# Fitting a minibinder to the sheet edge of a methyltransferase domain

The exposed edge of a β-sheet poses a double chemical problem: a binder must satisfy its backbone hydrogen bonds while fitting side chains to the nonpolar and charged surfaces around it. Here the edge belongs to a methyltransferase domain-containing protein from Actinomycetota, and the binder has 63 residues. All structures and outcomes are computed predictions, and none has been confirmed by experiment.

Target sequence: MSVPLQGAAGSQSCPPDWLALREPADSDARSTALAEALSDALPPGPLLVRDLGCGTGSMARWLAPRLAAPPGDRPGRPDQPSRPDQHWMLHDRDADLLRHAVAGLPDGVTGAAAPGDLTALDAAALAGTSLVTASALLDMLTAEEIDRLAEACTRAGVPALLTLSVSGRVCFDPPDPLDGEFAAAFDDHQRRETGGRRLLGPDAATVAAEALRRRGALVRTADAPWRLGPDRPDLLREWLAGWLDAACAQRPELHAAAGPYRDRRHREIAAGALAVTVGHTDLLALPG

Starting binder: MLEVEVEEIEGSRVFFWLGGELWMYFMTPKHLEIYRRLGEERFRKVIKRYLNRSMRVVAEIRR

In the starting model, the binder's third strand pairs with target Gly108, Val109 and Gly111, while its second helix lies against target Pro46, Asp85 and His87. Mutations always refer to the binder.

## The second helix and the paired strand

Round 1 combines M27R and V57A, and ranks far lower than the starting design. Binder Met27, in a loop, originally grazes target Asp107 and Gly108, while Val57 of the second helix rests on target Pro46. The variant cannot be placed reliably, so neither its contacts nor the share of each mutation can be judged.

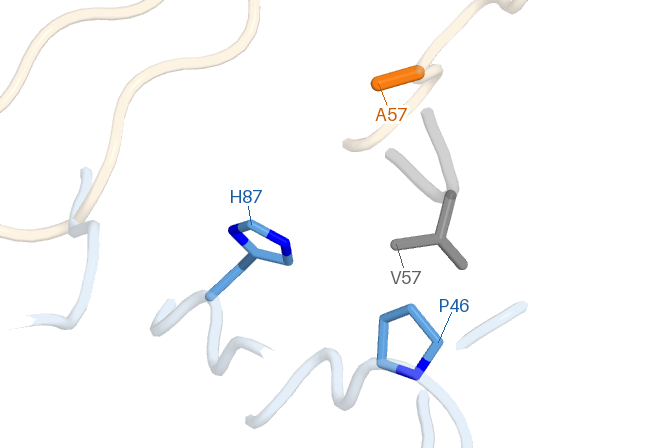
V57A overlaid on the earlier pose near target Pro46 and His87, with the old side chain gray, the new one orange and target residues blue. The close-ups each come from a single predicted structure, whose polar contacts are dashed; the text counts only contacts that most of the models share.

In round 2, V58S alone ranks far lower. Binder Val58 packs against target His87, and with serine there the model finds no dependable binding mode. A small hydroxyl side chain probably cannot replace the nonpolar surface that seats the helix against the ring.

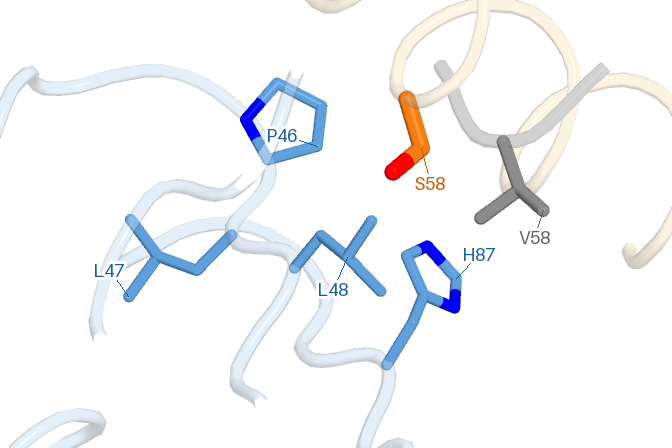
V58S overlaid on the earlier pose, near target Pro46, Leu48 and His87.

Round 3 pairs Y25F with F26L in the third strand, and the rank is essentially unchanged. Binder Phe25 covers target Gly108 to Thr110 as tyrosine does, suggesting that the hydroxyl is dispensable. Binder Leu26 still touches target Asp107 and adds Pro106, but loses the backbone hydrogen bond to target Val109. Binder Arg62 also comes near the like-charged target Arg50.

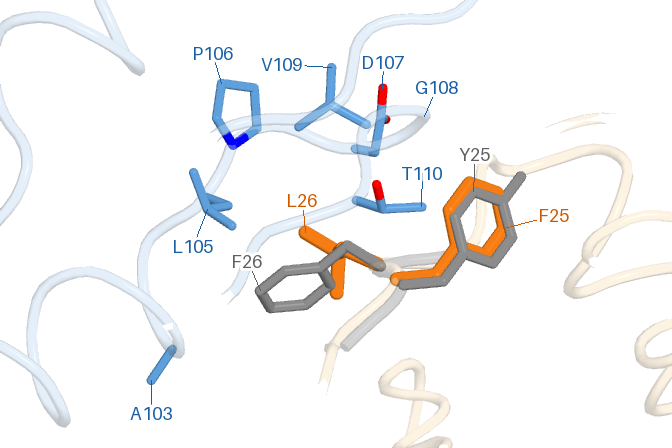
Y25F and F26L beside target residues Leu105 to Thr110.

E21D and S54T, in round 4, together rank far lower. Binder Asp21 loses the glutamate's glancing contact with target Met89. In the helix, binder Thr54 keeps the serine's hydrogen bonds to target Asp85 and His87 and adds packing against both. These contacts do not explain so large a drop, and the starting design remains the best so far.

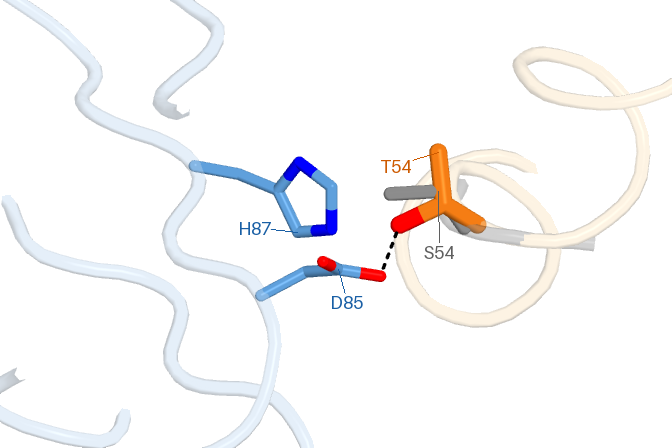
S54T beside target Asp85 and His87.

## The target surface from Val102 to Asp107

Round 5 makes M24V, which ranks higher and gives the best design so far. On the binder's third strand, Met24 touches target Val102 and Leu105. Valine keeps the first contact and the backbone hydrogen bond to target Gly111, and binder Phe26 now reaches target Val102 too. The preference of β-branched side chains for strands may help valine steady the pairing.

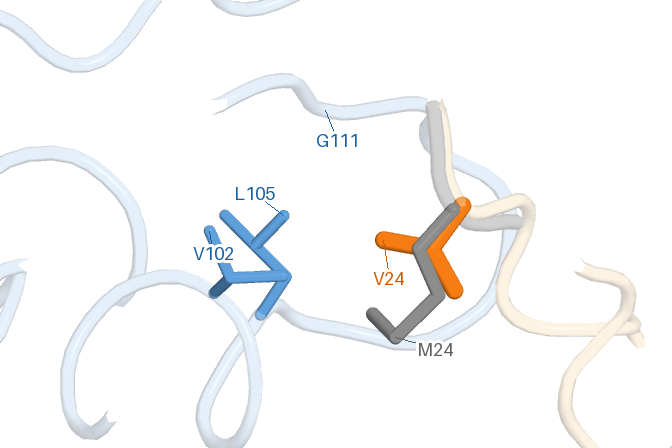
M24V with target Val102, Leu105 and Gly111.

Adding E8R and L32R in round 6 raises the rank again, and both are carried forward. Binder Leu32, in the first helix, has no lasting target contact, whereas the long, positive arginine forms a salt bridge with target Asp107. Binder position 8, in the first strand, lacks a stable contact before and after. The bridge is a plausible cause, but the two effects are not separated.

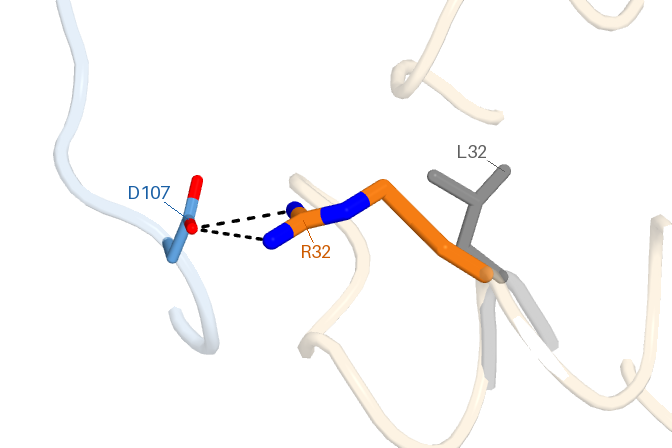
L32R with target Asp107.

## The helix end and the strand's side chains

Round 7 tests V57A alone, which ranks about level with the best design so far and is not kept. Alanine only brushes target Pro46, and binder Phe26 loses contact with target Val102. This tolerance points toward M27R as the trouble in round 1, although the background has since changed.

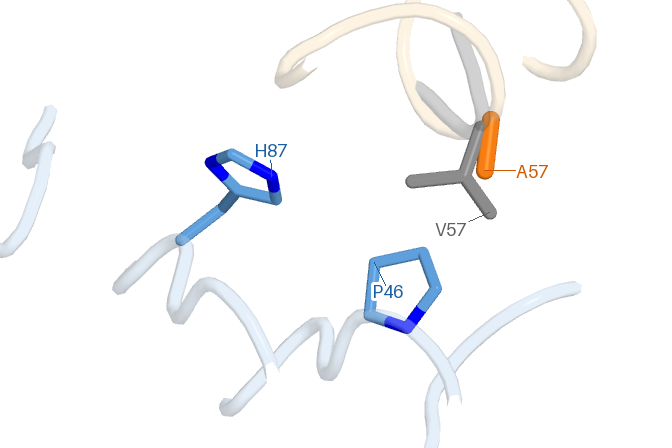
V57A near target Pro46 and His87.

With W23Y and F26L, round 8 ranks lower. Binder Trp23 spans target His87, Met89, Thr110, Gly111 and Ala112, of which the smaller tyrosine retains only Ala112. Binder Leu26 keeps both backbone hydrogen bonds but trades target Val102 and Ala103 for Pro106, while binder Arg13 picks up target Ala103. Losing the broad indole is the likelier cause, since F26L is tolerated in round 3, but W23Y is not tested alone.

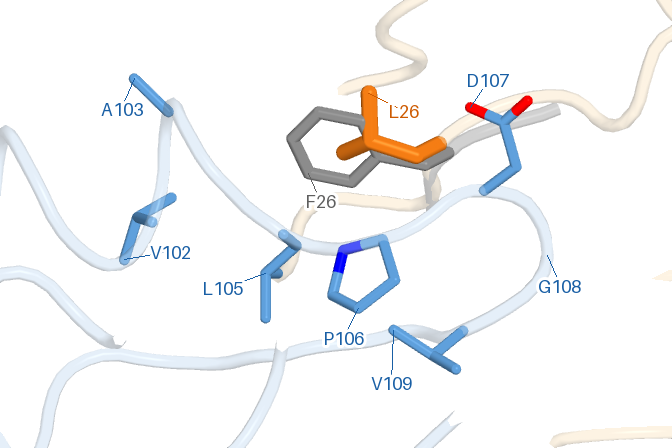
F26L among target Val102, Ala103 and Leu105 to Val109.

In round 9, F26K ranks higher and joins the best design so far. Binder Lys26 gives up the ring's contacts with target Val102 and Ala103, lies along target Leu105, Pro106 and Asp107, and forms a salt bridge with that aspartate. Its backbone hydrogen bonds persist. Lysine probably suits this loop because it offers a nonpolar stem with a positive tip. Nearby, binder Arg13 gains target Ala103, binder Val24 gains target Leu105, and binder Tyr25 loses target Val109.

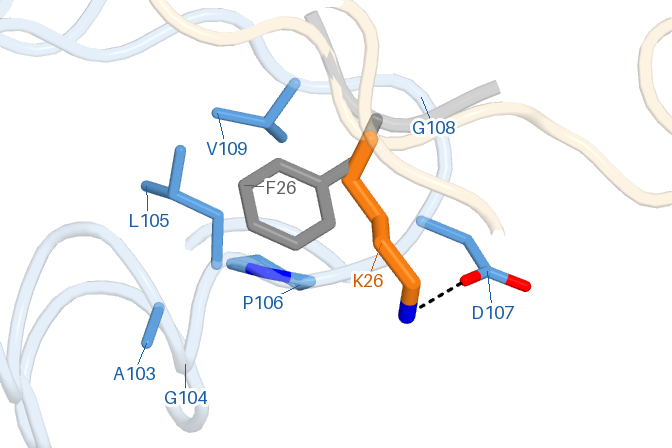
F26K beside target residues Ala103 to Val109, including Asp107.

## The rim and the helical face

L22E, in round 10, leaves the rank about where it is and is set aside. Leucine and glutamate alike only skim target Gly111 and Ala112, so this position in the third strand appears too peripheral for the added charge to matter.

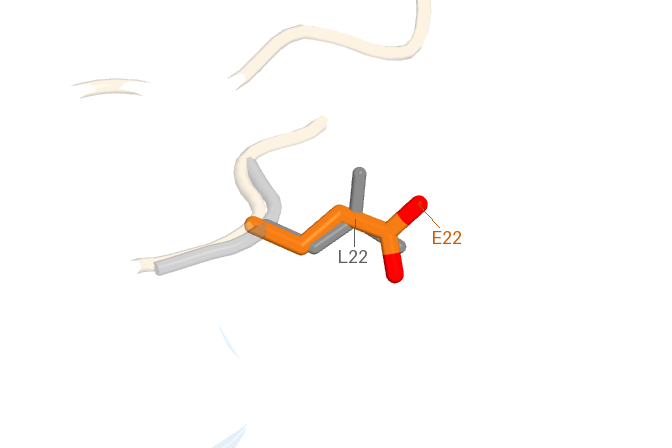
L22E, with no target residue close enough to be drawn.

Round 11 introduces R32H, with no appreciable change in rank. The shorter histidine loses the salt bridge to target Asp107 and makes no stable contact in its place. Binder Lys26 may now make that bridge redundant, or the bridge may have contributed little to begin with. The binder keeps Arg32.

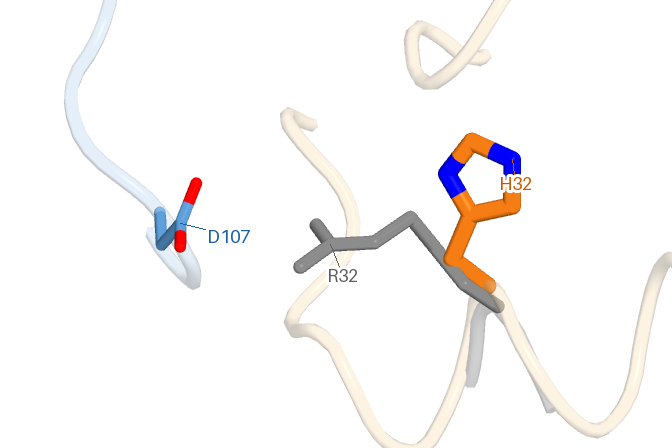
R32H with target Asp107.

The combination of R13M and L51H in round 12 ranks far lower. Binder Arg13, in the second strand, packs against target Ala103 and hydrogen bonds to its backbone, whereas methionine merely grazes target Val102 and Ala103. In the second helix, binder His51 loses the leucine's faint contact with target Thr110, and the hydrogen bond from binder Ser54 to target Asp85 disappears. The lost arginine contact, a disturbed helix, or both could be responsible.

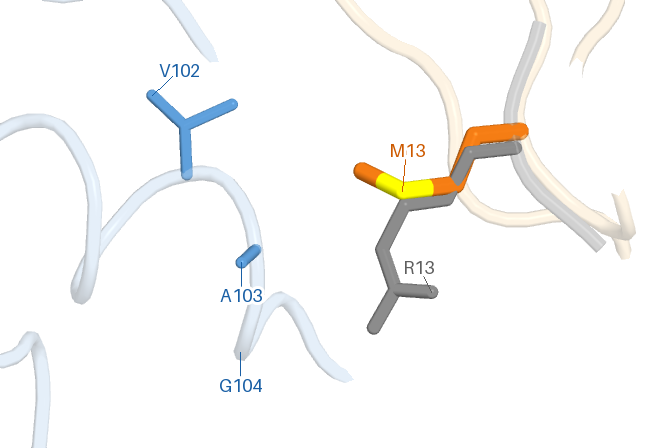
R13M near target Val102, Ala103 and Gly104.

Round 13 tries V57I, which ranks on a par with the best design so far and is not adopted. Isoleucine rests on target Pro46 as valine does. Together with the alanine result, this suggests that size matters little among the aliphatic residues tried here.

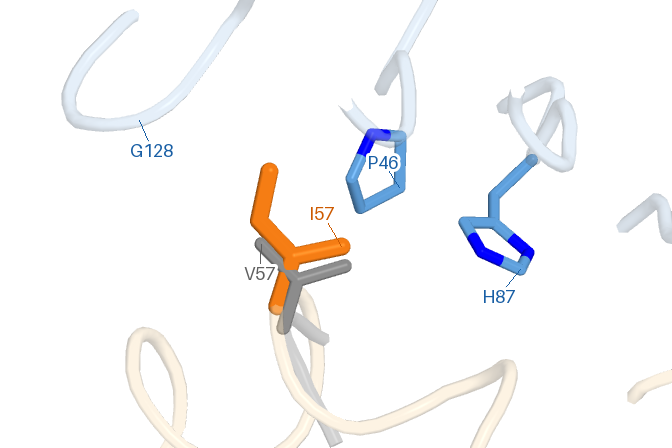
V57I with target Pro46, His87 and Gly128.

The rank also holds steady for M27V in round 14, and methionine stays. Both side chains touch target Asp107 and Gly108 only lightly from the binder's loop. A smaller nonpolar residue thus seems acceptable, which need not extend to the arginine of round 1.

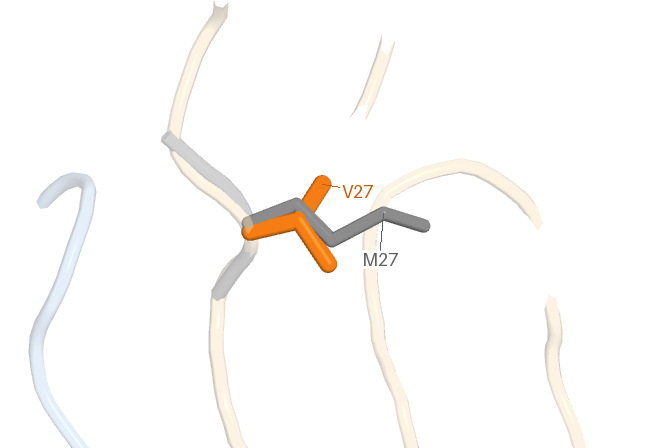
M27V, with no target residue within drawing distance.

In round 15, S54N ranks about the same and is not retained. Asparagine preserves the hydrogen bond to target Asp85 and the backbone bond to target His87, adding some packing against the aspartate. Since a residue larger than serine fits, size alone is unlikely to explain round 4, where threonine's β-branch in a helix or E21D may be at fault.

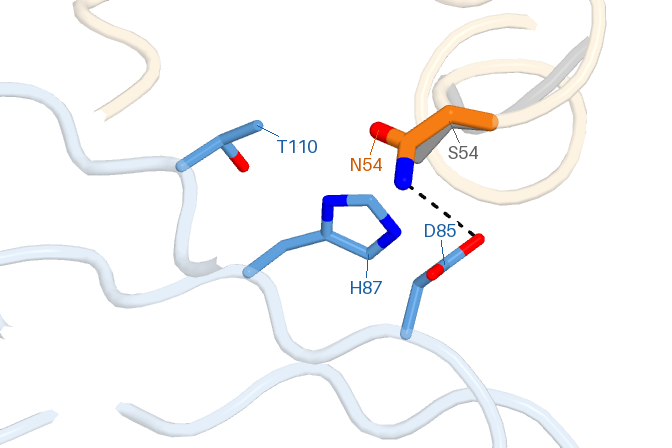
S54N with target Asp85, His87 and Thr110.

## The assembled interface

The best design overall is that of round 9. It carries E8R, M24V, F26K and L32R, ranks far higher than the start, and has a confidently predicted interface.

Final binder: MLEVEVERIEGSRVFFWLGGELWVYKMTPKHREIYRRLGEERFRKVIKRYLNRSMRVVAEIRR

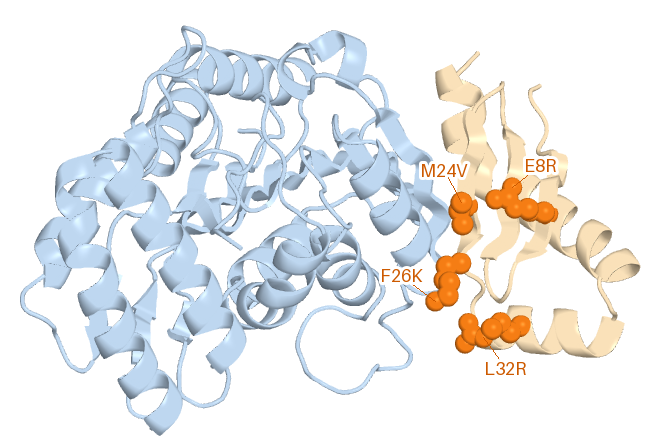
The final complex, with the target pale blue, the binder pale orange and side chains that differ from the start as orange spheres.

The predictions favor a binder strand whose backbone pairs with target Gly108, Val109 and Gly111. Along that strand they favor a broad tryptophan at position 23, a compact valine at 24, an aromatic ring at 25, and a lysine at 26 to meet target Asp107. On the helical face they favor a nonpolar valine at binder position 58 against target His87, and serine or asparagine at 54 to hydrogen bond with target Asp85. Binder Arg13 adds a hydrogen bond to the backbone of target Ala103, while binder positions 22, 32 and 57 allow some latitude.

The clearest thing to avoid is a small polar residue such as serine at binder position 58. The predictions also disfavor M27R with V57A, E21D with S54T, W23Y with F26L, and R13M with L51H, although these results apply to the pairs and do not establish the cost of any one mutation.